A miniprotein binder for a gammaproteobacterial response regulator

The target is a response regulator from Gammaproteobacteria, possibly a single domain of the protein. Its sequence is: MSEHTDILSDAERAALAAVSAPPPARPVVLVVDDNPVNSEALMLYLKSKGIDGMTADGAQEALFKLHWEPRIALMITDLRMQPEDGLYLIHKVREMQEADRAALSIIVVSGDTDVKEAVDVMHLGVVDFLLKPVDLAKLLELVKRELKLA

The binder is a 92-residue miniprotein that starts as: MKKRKLTKKDKERLKELIKEINKEIEKIKGTELYKELKKNEKKFLKKLEEAMKYGPGEEFMRALYKKMMENFDQKFADKILMIVEKAWKKLQ

The two are predicted to dock like this:
């Protein structure tokens, strides 16, 4: 278990159900980047601010986690990834059958993009598009707002 | 998801799934992932059995995902779960 998260284990969750109404599951931020140094650094930053996070090393791992991990409430994805890029990932998310998955809040991060690509990304209903180097204070503000945290 | 007792059919389904998982695992023989799985094989098989108590469909994969993430290193669990999903889909 992560020592920086308030997310209950299955055993702890079962114990709480036995004596009280179950608490709502804590939201998780999914950080997607094919460079694990980048995704882990951002995940650790978010955890240091009390926000639970997990990583994916590309579009396929991200889609797998979105399908099977219902706690994911926000995705932060790099645009430049291999073999499938962030635009591919966002399209696939918006095509998901479950409405809450298709409507997932998404923040995009990119070091370089053209106007058409930025328009395409915003047309897919993302929360915001942030240029690298990422202003971490601004990112944290957006994350807290999307997760409805104080 | 409601947990139930394993039936004879559940045990046969689990046996078939393990056979399919082993086929996928043989494809990664010699890797560090393979070595780590063999080191944790008993624990992994127990989590498969526990997850089957929720049924053989999507409830199995949801239960297994949770149990794997809870009981193993996350990077290891991620990779093994994608292998299990591939095997599981063949039997759906």
């Amino acid at each position: 278990m992560s020592e920086h998260t308030d997310i209950l284990s299955d055993a702890e969750r079962a114990a709480l159900a036995a004596v009280s109404a179950p608490p709502p599951a804590r939201p998780v931020v999914l950080v997607v980047d094919d460079n694990p140094v980048n995704s882990e650094a951002l995940m650790l930053y978010l955890k240091s601010k009390g926000i639970d996070g997990m990583t994916a090393d590309g579009a396929q791992e991200a889609l797998f986690k979105l399908h099977w991990e219902p706690r994911i409430a926000l995705m932060i994805t790099d645009l430049r990834m291999q073999p499938e890029d962030g635009l591919y990932l966002i399209h696939k998310v918006r095509e998901m059958q479950e409405a809450d998955r298709a409507a997932l809040s998404i923040i995009v991060v990119s070091g370089d993009t053209d106007v058409k690509e930025a328009v395409d990304v915003m047309h897919l209903g993302v929360v915001d598009f942030l240029l690298k180097p990422v202003d971490l204070a601004k990112l944290l503000e957006l994350v807290k707002r999307e997760l409805k945290l104080a | 998801m409601k947990k139930r007792k394993l039936t004879k059919k559940d045990k046969e389904r689990l046996k078939e799934l393990i056979k399919e998982i082993n086929k996928e695992i043989e494809k990664i023989k010699g890797t560090e992932l393979y070595k780590e799985l063999k080191k944790n094989e008993k624990k992994f098989l127990k989590k498969l059995e526990e997850a089957m108590k929720y049924g053989p469909g999507e409830e199995f994969m949801r239960a297994l995902y949770k149990k794997m993430m809870e009981n193993f290193d996350q990077k290891f669990a991620d990779k093994i779960l994608m292998i299990v999903e591939k095997a599981w889909k063949k039997l759906q």

The target site is mostly helical, with an adjoining strand and loops, and mixes charged, polar and aromatic side chains. All structures and effects described here are predictions from a structural model, and none has been measured. Each variant is made from, and compared with, the best design so far, called the parent sequence.

The first mutation is Asp78→Thr, in helix 4 of the starting binder, which has no reliable placement on the target. The predicted grip is greatly tightened, and the mutation is kept. Thr78 rests against target Glu61 and Lys65. Removing a negative charge so near that glutamate probably relieves repulsion.

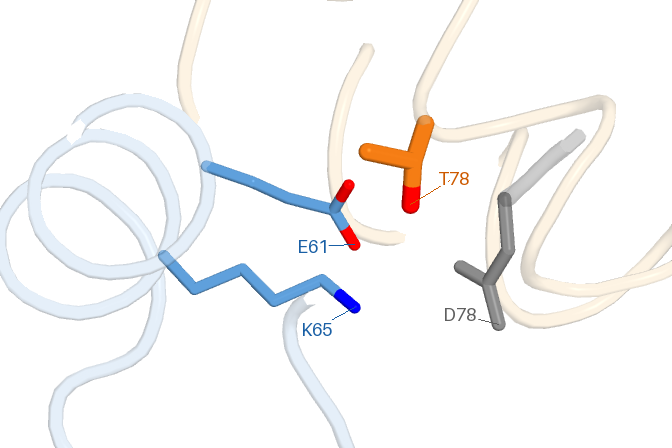
Asp78→Thr, with the old binder overlaid on the new pose, the old side chain gray, the new one orange, and target Glu61 and Lys65 blue. The close-ups each come from a single predicted structure, whose polar contacts are dashed; a bond that most other predictions lack is treated as absent in the text.

Glu58→Asp and Tyr65→Phe come together in helix 3. Glu58 hydrogen-bonds to target His67 and touches target Trp68, while Tyr65 lies against target Phe64, Trp68 and Glu69. The pair presumably makes the binder superior to the parent sequence, and both are carried forward. Asp58 keeps only the tryptophan contact, and Phe65 adds target Met54 and Lys65. The binder shifts, giving up target Asp6 and Leu8. A ring without a hydroxyl may settle more easily here, though neither mutation is isolated.

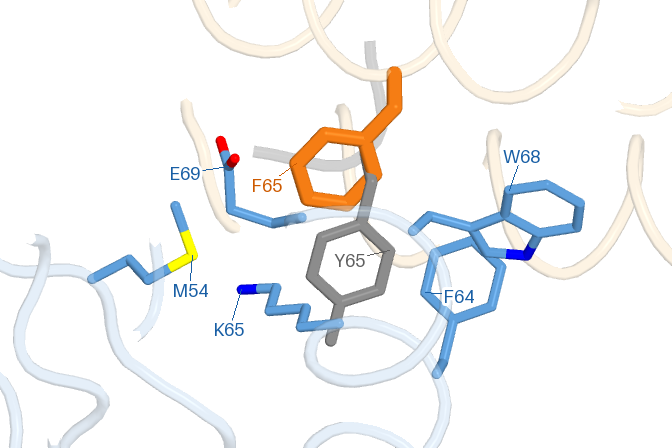
Tyr65→Phe with target Met54, Phe64, Lys65, Trp68 and Glu69, the old binder overlaid on the new pose.

Arg62→Lys and Phe65→Leu replace a neighbor of target Trp68 and the newly introduced ring. When they are applied, binding is expected to weaken sharply. Lys62 still meets the tryptophan, but Leu65 reaches only target Trp68 and Glu69. The lost packing probably outweighs new polar contacts elsewhere with target Thr55 and Asp57.

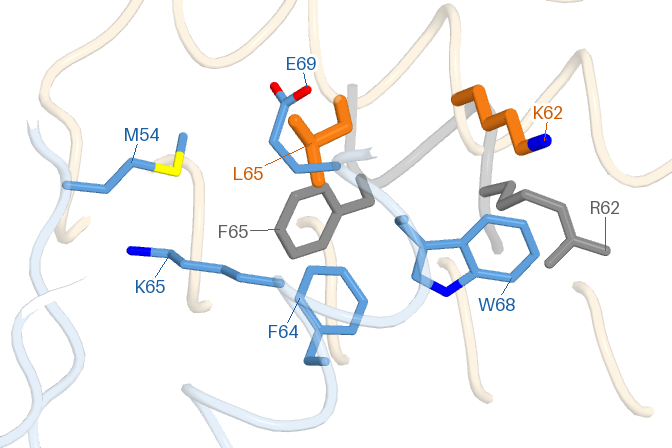
Phe65→Leu and Arg62→Lys with target Met54, Phe64, Lys65, Trp68 and Glu69.

Leu81→Val shortens a helix 4 side chain that leans on target Phe64. The computed result is a large loss in binding relative to the parent sequence. The binder has no dependable placement, perhaps because valine cannot cover the ring as leucine does.

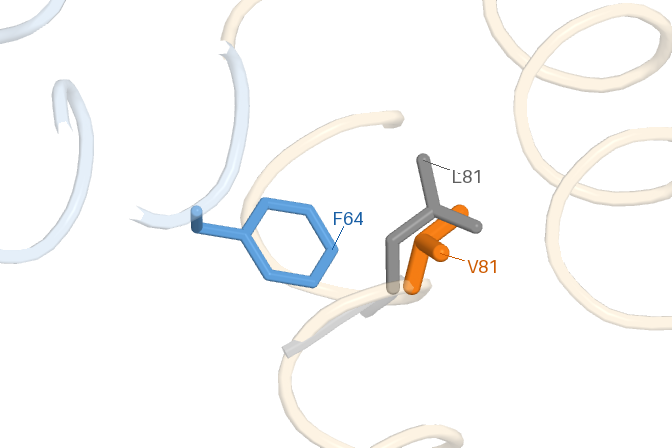
Leu81→Val with target Phe64, overlaid on the parent's pose.

Glu85→Asn alters a helix 4 residue that touches target Phe64 and Trp68 and hydrogen-bonds to the latter. In this variant, predicted recognition is poorer. The binder shifts, and Asn85 retains only the phenylalanine, suggesting that it is too short to reach the indole NH.

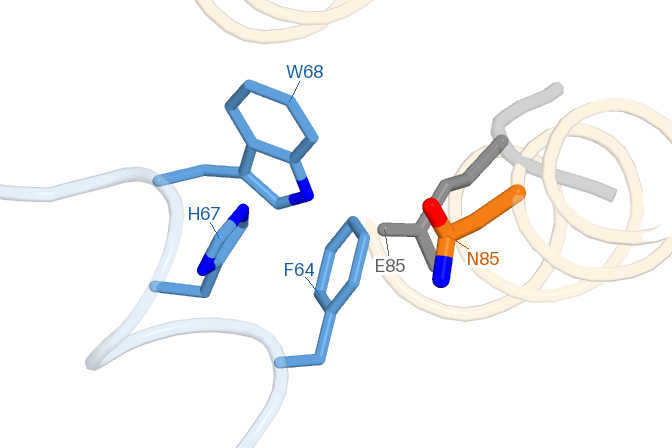
Glu85→Asn with target Phe64, His67 and Trp68.

Met61→Phe, at a helix 3 contact with target Trp68, is combined with Glu85→Tyr, which replaces the same hydrogen-bonding glutamate. The modelled grip is greatly loosened. Both new rings touch target Phe64 and Trp68, but the hydrogen bond disappears, and binder Asp58 leaves the tryptophan. Either loss could matter, and this variant alone cannot separate the mutations.

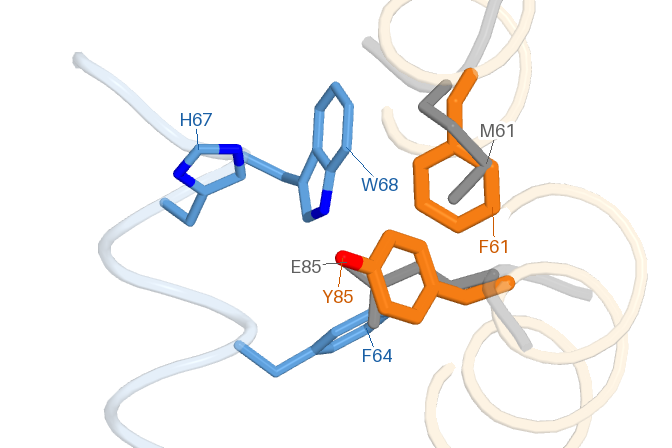
Glu85→Tyr and Met61→Phe with target Phe64, His67 and Trp68.

Trp88→Tyr changes a helix 4 ring that lies against target Trp68. It presumably leaves the binder about on par with the parent sequence, which is retained. Tyr88 only grazes the tryptophan, so close packing here seems to contribute little.

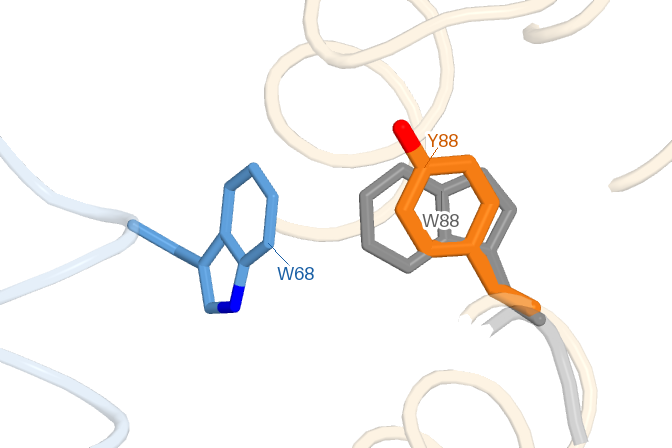
Trp88→Tyr with target Trp68.

Thr78→His replaces the threonine that touches target Glu61 and Lys65 and, in the parent sequence, hydrogen-bonds to that lysine. With this mutation, binding is expected to weaken. His78 meets target Glu61 and Phe64 but loses the lysine. The binder shifts, so that its Met82 leaves target Gln60 and Glu61, while its Lys75 gains salt bridges to target Asp57 and Glu61. The ring is probably too bulky for the original fit.

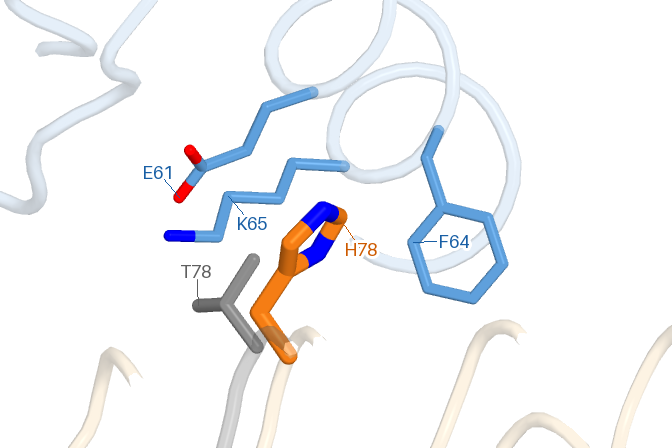
Thr78→His with target Glu61, Phe64 and Lys65.

Arg62→Lys and Met69→Ile both fall in helix 3, where Arg62 touches target Trp68 and Met69 just brushes target Lys65. The computed result is a loss in binding. Lys62 preserves its contact, and Ile69 makes no lasting one. These small differences do not clearly explain the result.

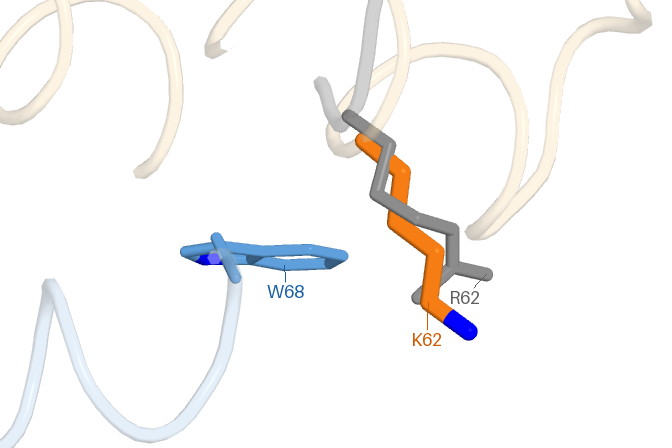
Arg62→Lys with target Trp68.

Met61→Trp and Trp88→Phe change two residues that rest on target Trp68. Predicted recognition is far poorer, and no convincing arrangement of the complex emerges. Since tyrosine is tolerated at binder position 88, an oversized Trp61 is the likelier cause, though this is unproven.

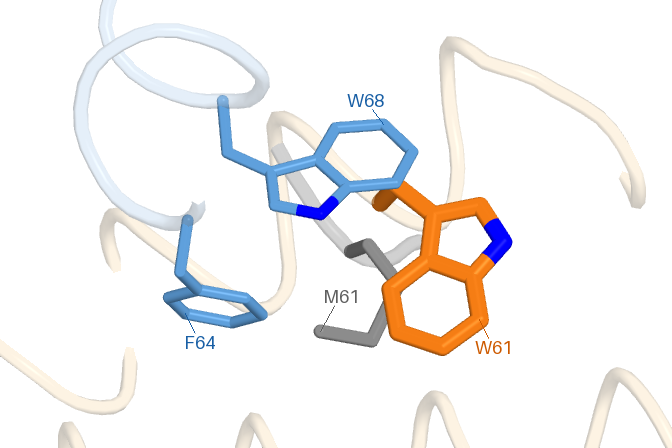
Met61→Trp with target Phe64 and Trp68.

Leu81→Ala and Glu85→Lys alter the leucine on target Phe64 and the glutamate bonded to target Trp68. The predicted grip is much looser, with no settled position on the target. Alanine offers little packing surface and lysine cannot accept the hydrogen bond, so both may contribute.

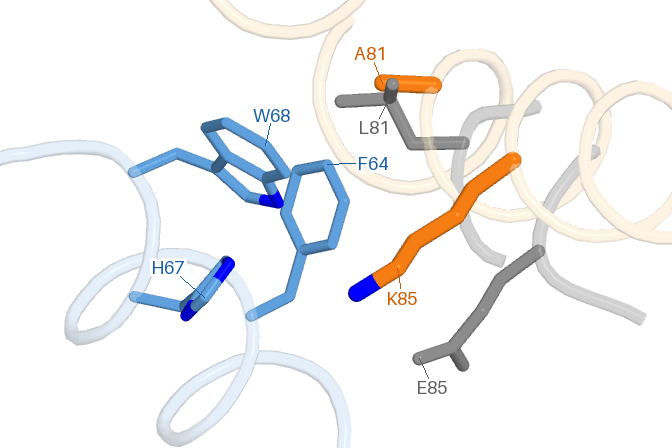
Glu85→Lys and Leu81→Ala with target Phe64, His67 and Trp68.

Met61→Phe, this time alone, replaces the methionine beside target Trp68. The binder is predicted to be superior, and it becomes the parent sequence. Phe61 spans target Phe64 and Trp68, plausibly completing an aromatic cluster. This points to Glu85→Tyr as the liability in the earlier pairing, at least alongside Phe61.

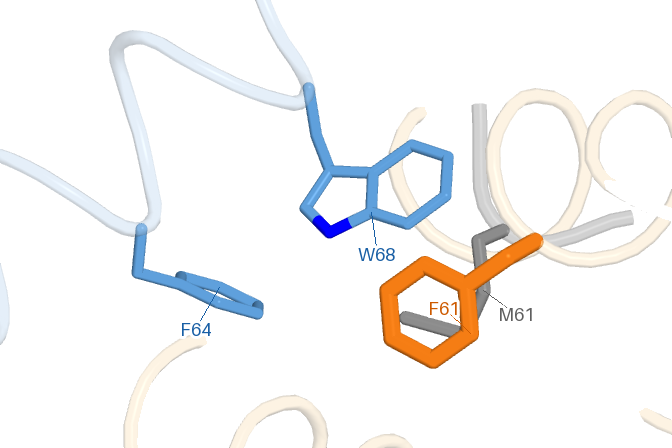
Met61→Phe with target Phe64 and Trp68.

Met82→Lys changes a helix 4 residue lying across target Gln60, Glu61 and Phe64. When it is applied, binding is expected to weaken severely. The binder can no longer be placed with confidence. Despite the nearby glutamate, burying a charge against the phenylalanine is probably costly.

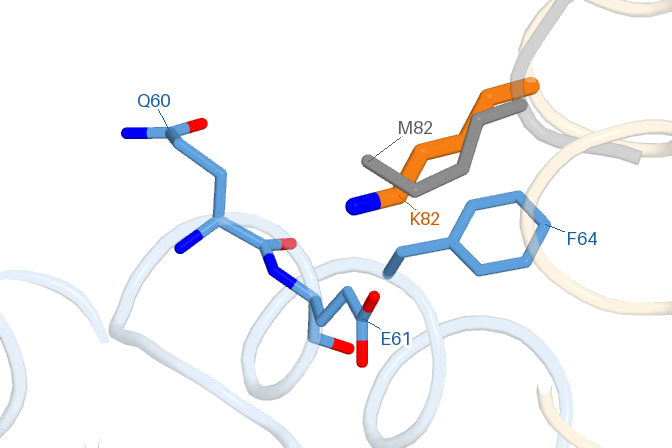
Met82→Lys with target Gln60, Glu61 and Phe64, overlaid on the parent's pose.

Lys75→Arg and Glu85→Leu replace helix 4 residues that hydrogen-bond to target Thr55 and Trp68, respectively. The result is a large computed loss in binding, with no well-defined complex. Leucine cannot bond to the indole, which fits the other replacements of Glu85, but the arginine may share the blame.

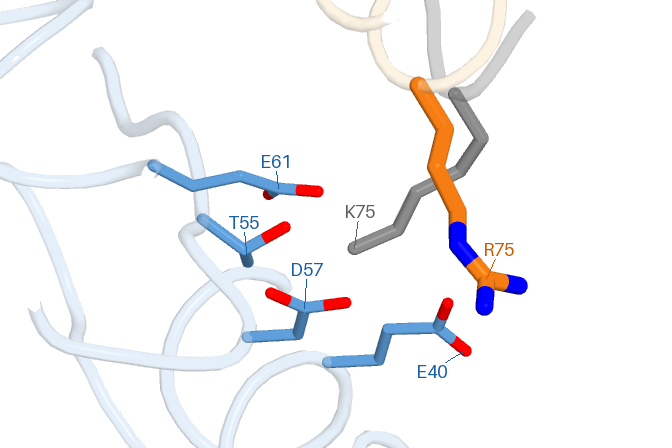
Lys75→Arg with target Glu40, Thr55, Asp57 and Glu61, overlaid on the parent's pose.

Phe65→Leu, on its own, exchanges the ring that touches target Phe64, Lys65, Trp68 and Glu69. Modelled recognition is far poorer, and the binder's position becomes uncertain. The leucine is thus damaging even without Arg62→Lys, probably because this patch calls for a broad, flat side chain.

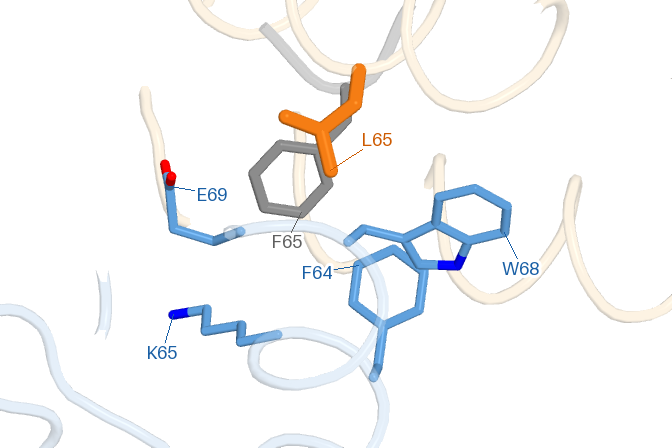
Phe65→Leu with target Phe64, Lys65, Trp68 and Glu69.

Lys19→Glu in helix 1 and Gln74→Glu in helix 4 alter residues with no persistent target contact. The predicted grip is tightened, and both are kept. Glu19 stays out of the interface, whereas Glu74 touches target Met54, hydrogen-bonds to the backbone of target Thr55 and forms a salt bridge with target Lys65. Binder Met69 also reaches target Met54. These contacts suggest a role for Glu74, although the two mutations are not tested apart.

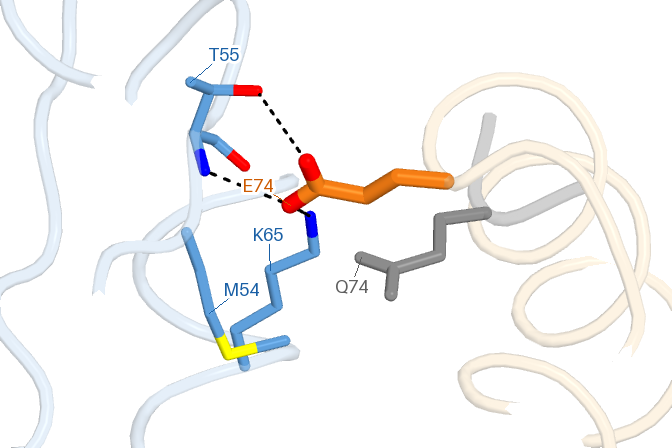
Gln74→Glu with target Met54, Thr55 and Lys65.

Leu81→Ile swaps the leucine on target Phe64 for its isomer. This presumably makes the binder far inferior to the parent sequence. Ile81 still touches that ring and binder Thr78 joins it, but binder Phe61 loses it. Binder Lys79 also loses a salt bridge to target Asp57, and binder Met82 leaves target Gln60. Isoleucine, like valine, branches next to the backbone, a shape that probably disturbs the surrounding fit.

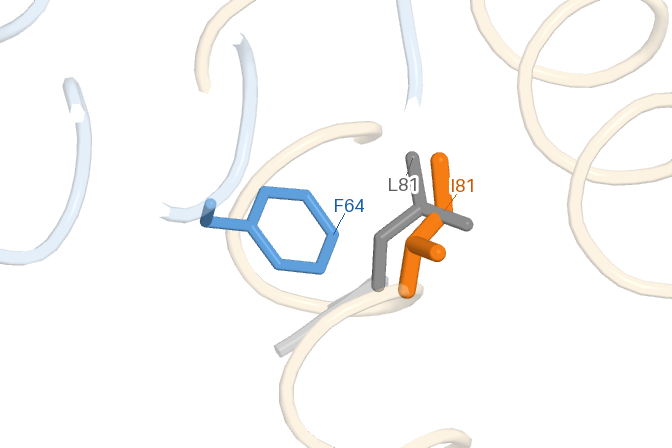
Leu81→Ile with target Phe64.

The best design overall carries Lys19→Glu, Glu58→Asp, Met61→Phe, Tyr65→Phe, Gln74→Glu and Asp78→Thr. It has a confidently modelled interface and is predicted to bind far better than the starting design. Its sequence is: MKKRKLTKKDKERLKELIEEINKEIEKIKGTELYKELKKNEKKFLKKLEEAMKYGPGDEFFRALFKKMMENFDEKFATKILMIVEKAWKKLQ

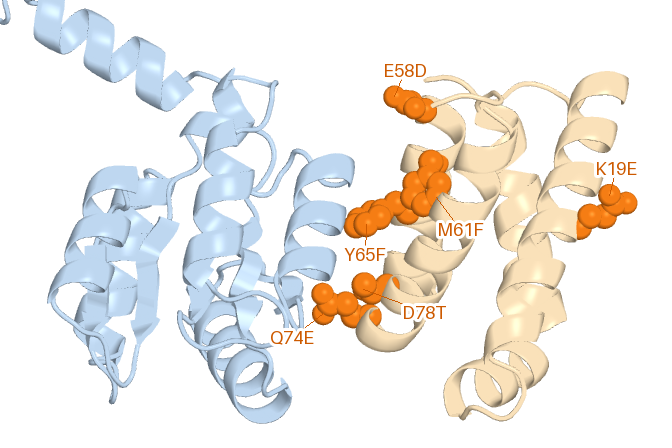
The whole final complex, with the target pale blue, the binder pale orange, and side chains that differ from the start as orange spheres.

The predictions favor a binder whose helices 3 and 4 enclose target Phe64 and Trp68. On the binder, this means phenylalanines at 61 and 65, leucine at 81, methionine at 82, and a glutamate at 85 to accept the tryptophan's hydrogen bond. Binder Asp58 and Trp88 also flank that tryptophan, and position 88 tolerates tyrosine. Beside this core, the predictions favor a small, neutral threonine at 78, a glutamate at 74 facing target Lys65, and a lysine at 79 paired with target Asp57 and Glu61.

The changes to avoid in the binder, by the same predictions, are leucine at 65, aspartate or histidine at 78, β-branched residues at 81, lysine at 82, and replacements at 85 that give up the hydrogen bond.